# Designing a minibinder for a bacterial TetR/AcrR family transcriptional regulator

Target sequence: MRNTRPPRKEREYRQRRSEILKTALALFSEKGFHGTSMQEIAEKSEFAVGTLYNFFANKDEIYKTLITDTADQFHFSLMKVLQTRTGELSRLKACVEAKTRVFLENMDSVRIYFAETQGATIHIKTGLDQEIRTRYEEYLQKLAGVFQSGMKKKLFREQDPYLLALTLDSISTAFLVAHMESPDRHPFDAETIMDIFLNGASKTGGAGNEKMDMAFRMDTDQTPSPSGALRGRRRGESGR

Starting binder: DDNNDFFFFFFFFNMDNIVEALNKGNGNKYSSDSLSSLIEYLESIKKRVRQRFDGRVSRIVIFFLDSMIDFFKSMK

Predicted structure:
């Protein structure tokens, strides 16, 4: 929308700032946070170092901006899909899909964030650890609300909705981390995660989880995609 | 070598998030039966992961699941 286009100097400032961030991300990814200097960032982005300091006070501020921008992308994308009016199971699947997409689009930022987690002086020094945890708590509470809503509709067995949300989130994170370390080893998508999560409640030769298994497998595919036919599930969708 | 330790960083981060969420959101009000049900559910997920994946993917996901199970067992 061009009706509120910012002035030329503001657009040039934002473009220059974005170029610095892109350059810094590439350097942090190649050499690590500690192995990169402000002078190196300035040289690679073709700025005098004094000019770089007009945009960022130090390397810590650049790092915090990169990670915060990524955290905001996760938060916006996940909260958006969780707020839709679709069914609870559709929202859970869309949430894992959005998480997967944002994760894959921002792997460099995710990688440098977790590389700094051990010995995490910069995360505490900048307040980044608390900012990330606040976003995570908001997301987790929203995701738990979807599970709680589904329980009221008898789609899920009675269980603590926060524990279910945490379980889904942890499993999806574990699979994405495994993919990041070995990207050409296995196909990976949100449907696989959801199948493991929902069908992992299935009992083979035991008792105790049959109700959860049945609830998790009810008609999750009854709203077909524009390009898709009904997808087969064991529950009553024979051959699909 | 730093890449080989990468999933340990995820482990420590994930456990910190679990503890924080439980302390902030729900407190320590779970019954032994509820925790046993959750642990049994997580064990069934582990079985499914072993059936569908091998090697490093299976090890990483199983490690996360075992950590969660051990934590919930400690709450009983």
């Amino acid at each position: 929308m061009r009706n509120t286009r910012p002035p030329r100097k503001e657009r040039e400032y934002r473009q220059r700032r974005s170029e610095i961030l892109k350059t810094a991300l590439a350097l942090f990814s190649e050499k690590g946070f500690h192995g990169t200097s402000m002078q190196e960032i300035a040289e690679k982005s073709e700025f005098a170092v004094g000019t770089l300091y007009n945009f960022f006070a130090n390397k810590d501020e650049i790092y915090k901006t990169l990670i915060t921008d990524t955290a905001d992308q996760f938060h916006f994308s996940l909260m958006k899909v969780l707020q839709t009016r679709t069914g609870e199971l559709s929202r859970l699947k869309a949430c894992v899909e959005a998480k997967t997409r944002v994760f894959l689009e921002n792997m460099d930022s995710v990688r440098i964030y977790f590389a700094e987690t051990q010995g995490a002086t910069i995360h505490i020094k900048t307040g980044l650890d608390q900012e990330i945890r606040t976003r995570y708590e908001e997301y987790l509470q929203k995701l738990a609300g979807v599970f709680q809503s589904g329980m009221k509709k008898k789609l899920f067995r009675e269980q603590d909705p926060y524990l279910l949300a945490l379980t889904l989130d942890s499993i999806s994170t574990a699979f994405l981390v495994a993919h990041m370390e070995s990207p050409d080893r296995h196909p990976f998508d949100a449907e696989t995660i959801m199948d493991i999560f929902l069908n992992g409640a299935s009992k083979t030769g035991g008792a105790g989880n049959e109700k959860m298994d049945m609830a998790f497998r009810m008609d999750t595919d009854q709203t077909p995609s524009p390009s898709g036919a009904l997808r087969g599930r064991r529950r009553g969708e024979s051959g699909r | 070598d730093d890449n080989n330790d990468f999933f340990f960083f995820f482990f420590f981060f994930n456990m910190d998030n679990i503890v924080e969420a439980l302390n902030k959101g729900n407190g320590n009000k779970y019954s032994s039966d509820s925790l046993s049900s959750l642990i049994e559910y997580l064990e069934s997920i582990k079985k499914r992961v072993r059936q569908r994946f091998d090697g490093r993917v299976s090890r990483i996901v199983i490690f996360f699941l075992d950590s969660m199970i051990d934590f919930f067992k400690s709450m009983k």

All structures here are computed, and every reported effect rests on a model's assessment of the interface, not on a measurement.

## The first helix and the loop after the second

Problem 1. Does N3L+F10A affect how the binder binds the target?

Solution. It seems to: predicted binding improves. Binder position 3, in the opening loop, only grazes target Glu181 with either side chain. In the first helix, Phe10 lies against target Phe114, Thr173 and Val177, whereas alanine just brushes Val177, and binder Phe9 now reaches Phe114. Removing a ring may relieve crowding, but neither replacement is tested alone. This design becomes the template for the next step.

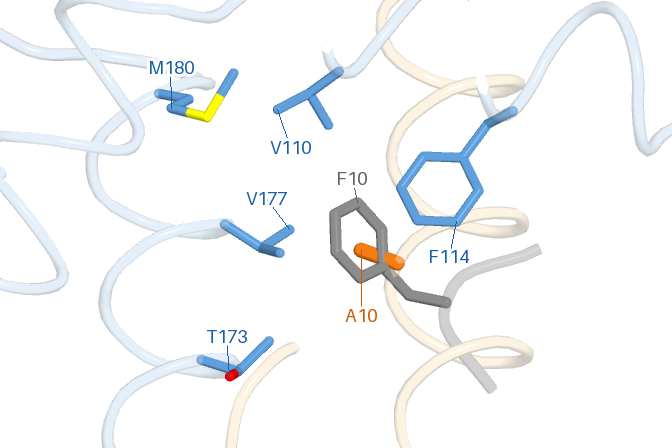
F10A near target Phe114, Thr173 and Val177, with the old side chain gray, the new one orange and target residues blue. Only one of the repeated predictions is pictured each time, with dashes for its possible hydrogen bonds; the text counts only contacts that most of the models share.

Problem 2. What does F53Y do to affinity?

Solution. It leaves predicted affinity about the same. Either ring, in the binder loop after the second helix, rests on target Phe175, Thr192 and Ile196. The added hydroxyl finds no evident partner, and the template stays.

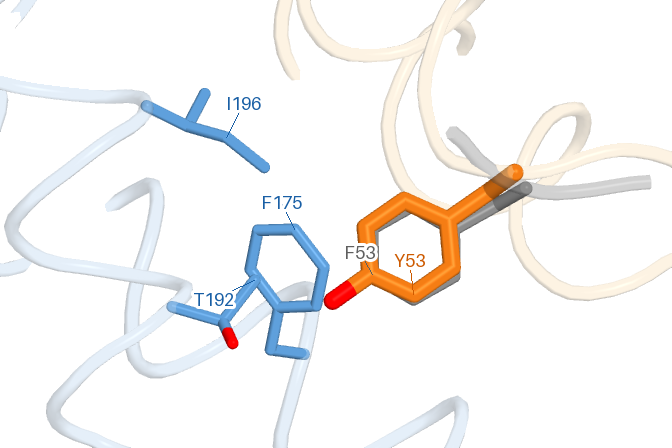
F53Y beside target Phe175, Thr192 and Ile196.

## Contacts across the three helices

Problem 3. How would you characterise the impact of Y30E+Y41I+I60V on the bound state?

Solution. The modelled complex is greatly destabilised. Binder loop residue Tyr30 covers target Asp160 and Leu163; glutamate, perhaps repelled by the aspartate, holds neither. In the second helix, Tyr41 hydrogen-bonds to the backbone of target Phe197, which isoleucine's side chain cannot do. In the third, Val60 keeps target Ala178 but loses Glu181. Any of these could contribute, and none is kept.

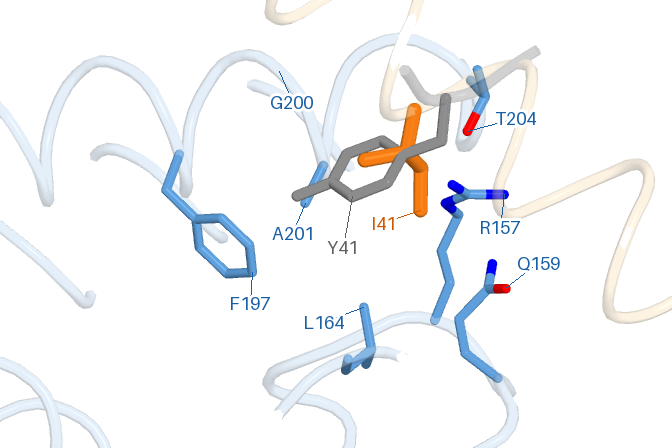
Y41I among target Arg157, Gln159, Phe197 and Ala201.

Problem 4. Does F6L+Y41Q damage the interface?

Solution. No, predicted binding holds. In the binder's first helix, Leu6 retains target Met180 but loses Phe103. Gln41 only skims target Gln159, Leu164 and Phe197, so the tyrosine's hydrogen bond appears dispensable in this combination. The template is unchanged.

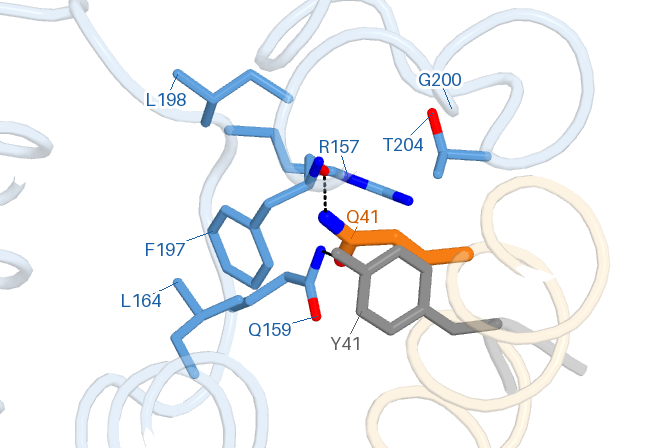
Y41Q near target Gln159, Leu164 and Phe197.

Problem 5. Tell me whether L38V affects binding.

Solution. It doesn't appear to in the model. Valine in the binder's second helix meets target Leu163 as leucine does, so a shorter hydrophobic side chain seems sufficient. The template keeps leucine.

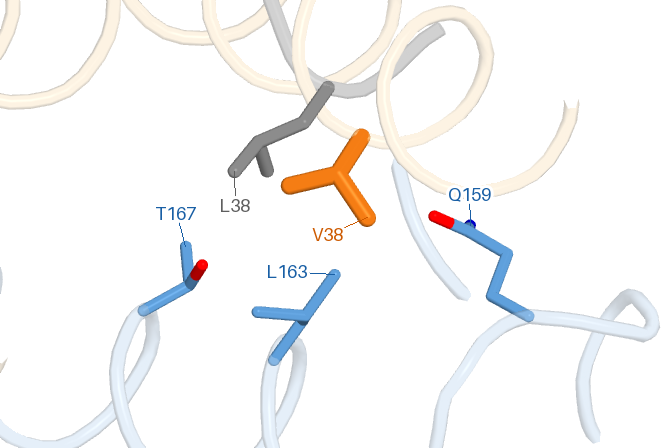
L38V beside target Leu163.

Problem 6. What happens to affinity with F6M+L65W?

Solution. Predicted affinity falls sharply, and the model cannot place the binder with confidence. In the template, Phe6 contacts target Phe103 and Met180, while Leu65 in the third helix contacts target Ile171. Tryptophan may be too bulky there, but the new contacts are unknown. Both replacements are dropped.

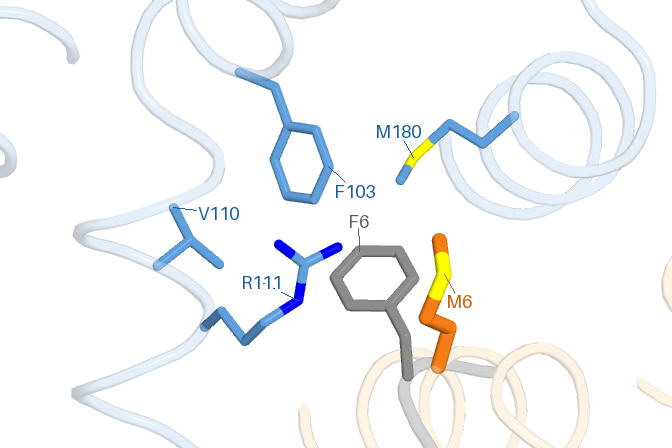
F6M near target Phe103 and Met180, with the variant laid onto the earlier design's pose.

Problem 7. How does R48N+I60S bear on the bound state?

Solution. It destabilises the modelled complex. Arg48, in the binder's second helix, hydrogen-bonds to the backbone of target Asn199; the shorter asparagine makes only glancing contact. Small, polar Ser60 gives up isoleucine's hold on target Ala178 and Glu181. Either loss could matter, and the template stands.

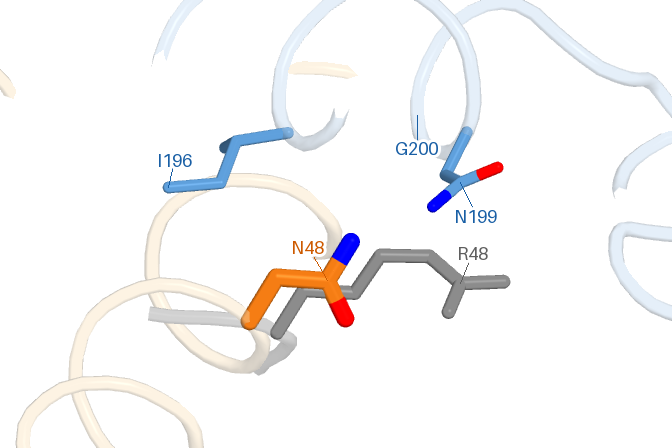
R48N near target Ile196 and Asn199.

Problem 8. Can you tell me whether F13Y+L42F+L65I harms the interface?

Solution. Yes, predicted binding suffers. In the binder's first helix, Tyr13 keeps target Phe114 and adds Tyr113. In the second, Phe42 presses on target Thr167, which leucine hardly reaches. Ile65, however, loses target Ile171, and hydrogen bonds from binder Asn14 and Ser37 to target Ser170 and Gln159 disappear. The new ring contacts apparently do not compensate, and the set is discarded.

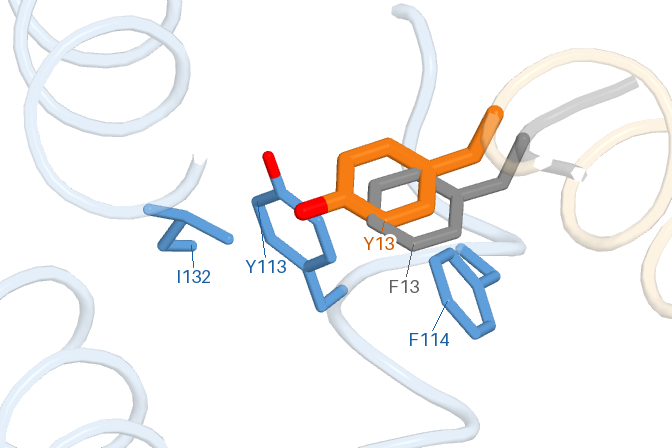
F13Y beside target Tyr113, Phe114 and Ile132.

Problem 9. Does F6I+V57Y+L65W change how the binder binds?

Solution. It seems to: predicted binding weakens greatly, leaving no reliable pose. Besides altering the binder's contact with target Phe103 and Met180, this step puts large rings in the third helix, where Val57 fits against target Phe175, Ala178 and His186, and Leu65 against Ile171. L65W is shared with step 6, making it a suspect, though it is never isolated. The template stays.

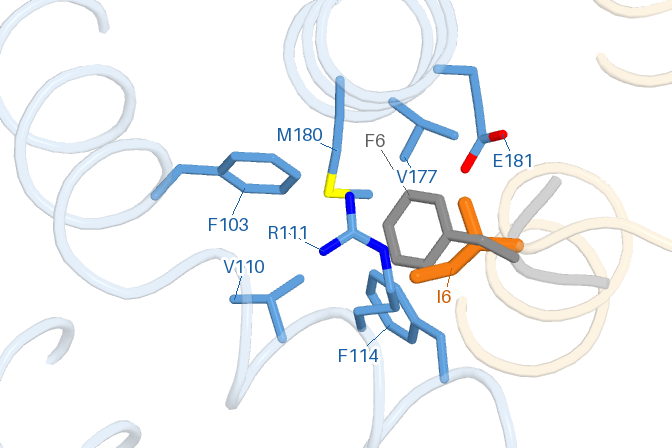
F6I near target Phe103, Phe114 and Met180.

Problem 10. What does L3I+Y30L+L38R do to affinity?

Solution. It greatly reduces predicted affinity, and the binder's placement becomes uncertain. Binder position 3 has little contact to lose, but Tyr30 and Leu38 both cover target Leu163. Removing the ring and introducing a charge could spoil that hydrophobic patch, although no dependable structure confirms this. Nothing carries forward.

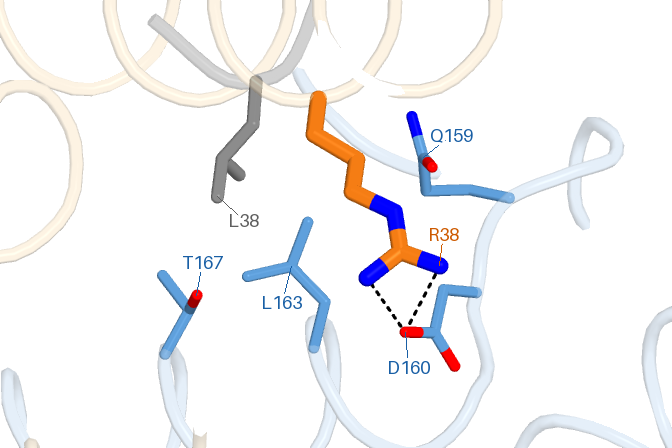
L38R near target Gln159, Asp160, Leu163 and Thr167.

Problem 11. How would you describe the effect of L42F on the bound state?

Solution. The modelled complex is strongly destabilised. The ring again contacts target Thr167, but binder Ser34 and Ser37 lose their hydrogen bonds to target Gln159, and binder Leu65 leaves target Ile171. The extra bulk probably pushes its neighbours out of place. It may also explain step 8, although the loss there is smaller. The template retains leucine.

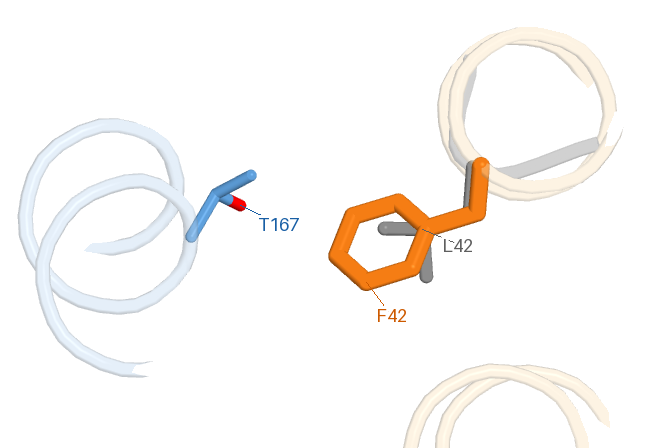
L42F beside target Thr167.

Problem 12. Does Y41M+V61A damage the interface?

Solution. Yes, binding is expected to suffer. Binder Met41 lies against target Leu164, Thr167, Gly200 and Ala201 but loses Phe197. In the third helix, Ala61 keeps target Phe175 and loses Ala174, and the pose shifts. Since step 4 tolerates losing the tyrosine, the smaller side chain at 61 is a plausible but unproven cause. Neither replacement is kept.

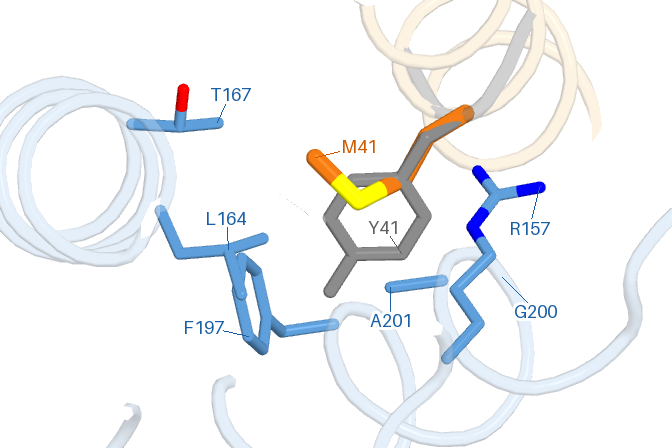
Y41M near target Leu164, Thr167 and Phe197, with the old binder laid onto the new pose.

## Around target Phe114 and Phe175

Problem 13. Tell me whether F9G affects binding.

Solution. It seems to: predicted binding improves. Phe9, in the binder's first helix, rests on target Phe114 and Gln118, while glycine scarcely meets Phe114 and Thr117. Its neighbours gain contacts, however: binder Asp5 with target Ala115, Phe6 with Val177, and Phe13 with Tyr136. Glycine usually costs helix stability, but removing the ring may let this helix settle against the target. F9G joins the template.

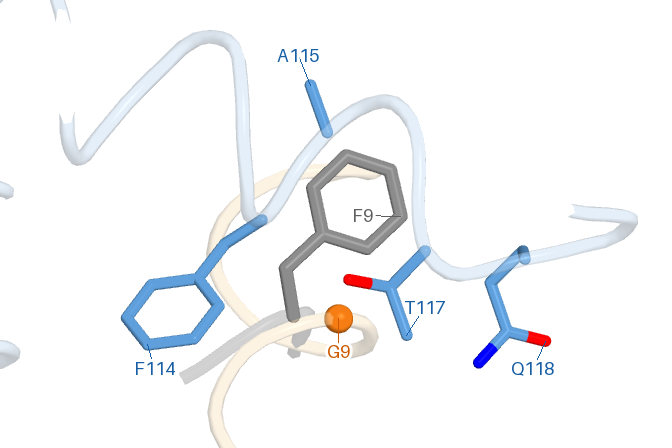
F9G near target Phe114, Thr117 and Gln118.

Problem 14. What does F13M do to affinity?

Solution. Predicted affinity hardly moves. Binder Phe13 now touches target Phe114, Ile132 and Tyr136; methionine keeps Phe114 and trades the others for Tyr113. A flexible hydrophobic side chain apparently serves as well as a ring. The template keeps phenylalanine.

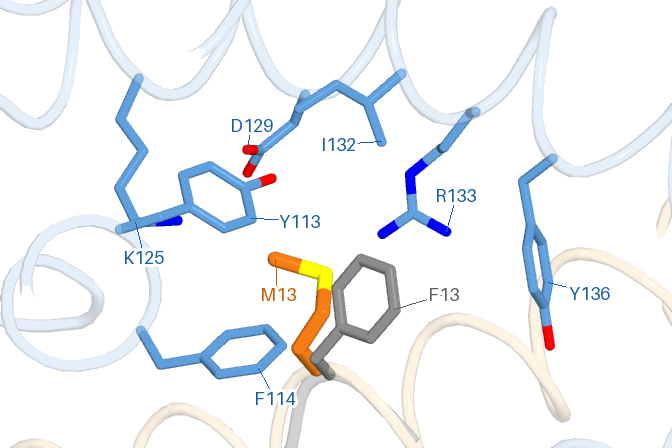
F13M among target Tyr113, Phe114, Ile132 and Tyr136.

Problem 15. How does N4D+R48G+F53A affect the bound state?

Solution. It stabilises the modelled complex. Asp4, in the binder's opening loop, forms a salt bridge with target Arg111, despite lying near the like-charged Glu181 that asparagine brushes. Gly48 gives up target Asn199, and Ala53 meets target Phe188 in place of Phe175, Thr192 and Ile196. The pose shifts, bringing binder Val49 onto target Phe175 and letting binder Arg56 hydrogen-bond to the backbone of target Glu181. The charge pair, the reduced bulk or both could be responsible. All three replacements enter the template.

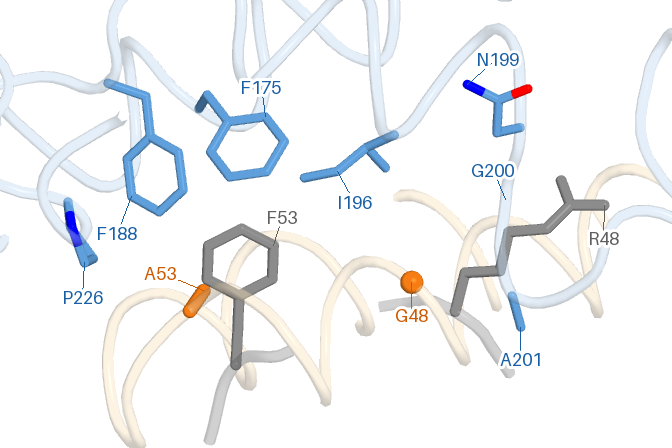
F53A and R48G near target Phe175, Phe188, Ile196 and Asn199.

Problem 16. Does F13V+Y41I harm the interface?

Solution. No, predicted binding holds. Binder Val13 contacts target Phe114 and Thr117, losing Ile132 and Tyr136. Ile41 trades the hydrogen bond to target Phe197 for contact with Arg157, Gly200 and Ala201. This tolerance points to Y30E or I60V as the trouble in step 3, though the template has since changed. Neither replacement is adopted.

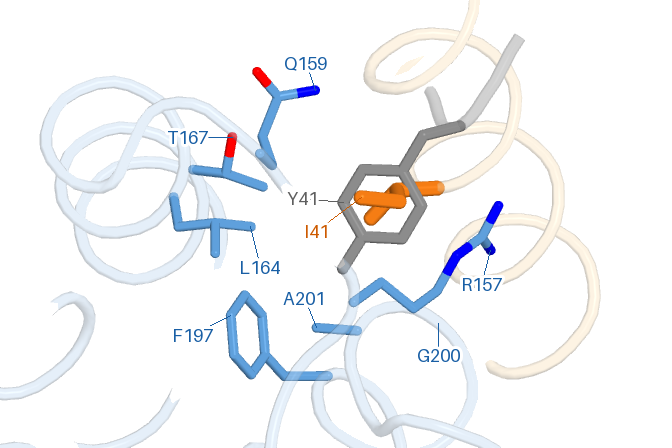
Y41I near target Arg157, Phe197, Gly200 and Ala201.

Problem 17. Does F13M affect binding in the current template?

Solution. It doesn't appear to, according to the model. Methionine in the binder contacts target Tyr113, Phe114 and Thr117. As in step 14, keeping a hydrophobic group on Phe114 seems enough, and the template stays.

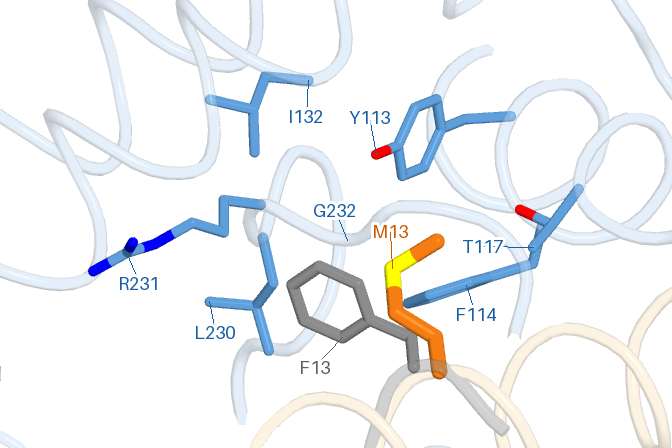
F13M beside target Tyr113, Phe114 and Thr117.

Problem 18. What does F6I do to affinity?

Solution. It reduces predicted affinity. Binder Phe6 spans target Arg111, Phe114, Val177 and Met180. Isoleucine keeps Arg111 and Met180 and adds Ala115, but loses Phe114 and Val177. The pose shifts, and binder Asp4 loses its salt bridge to target Arg111. Leucine is tolerated in step 4, on an earlier template, so isoleucine's branching near the backbone may matter as well as the missing ring. The template keeps Phe6.

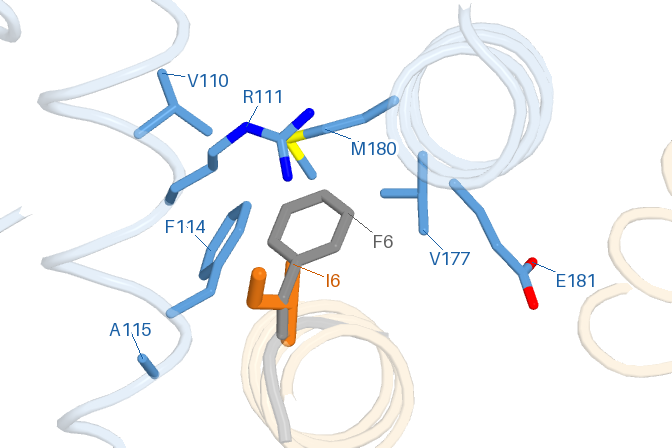
F6I among target Arg111, Phe114, Val177 and Met180.

## The whole interface

The best design comes from step 15 and carries N3L+N4D+F9G+F10A+R48G+F53A. Its interface is modelled with confidence, and it is predicted to bind far better than the starting binder.

Final sequence: DDLDDFFFGAFFFNMDNIVEALNKGNGNKYSSDSLSSLIEYLESIKKGVRQRADGRVSRIVIFFLDSMIDFFKSMK

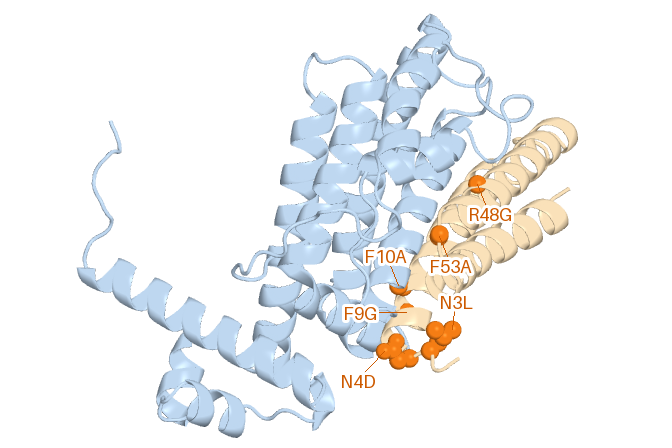
The final complex, with the target pale blue, the binder pale orange and side chains that differ from the start as orange spheres.

The predictions favour a hydrophobic face without excess bulk. On the binder's first helix, they favour phenylalanine at 6, against target Phe114, Val177 and Met180, and small residues at 9 and 10. Position 13 accepts phenylalanine, methionine or valine against target Phe114.

Further along, they favour keeping binder Tyr30 and leucine or valine at 38 over target Leu163, while position 41 is more forgiving. Medium-sized aliphatic side chains at binder positions 45, 49, 57, 60, 61 and 65 cover target Ile171, Ala174, Phe175 and Ala178, with small residues accommodated at 48 and 53. Around this core, the final model pairs binder Asp4, Glu20, Lys24, Arg52, Asp54 and Arg56 with target Arg111, Arg133, Glu137, Asp195, Arg185 and Glu181, respectively, though no step tests one of these salt bridges alone.

The clearest things to avoid in the predictions are phenylalanine at binder position 42 and isoleucine at 6. Combined replacements also caution, less certainly, against large rings at 57 or 65, charges at 30 or 38, and smaller side chains at 60 or 61.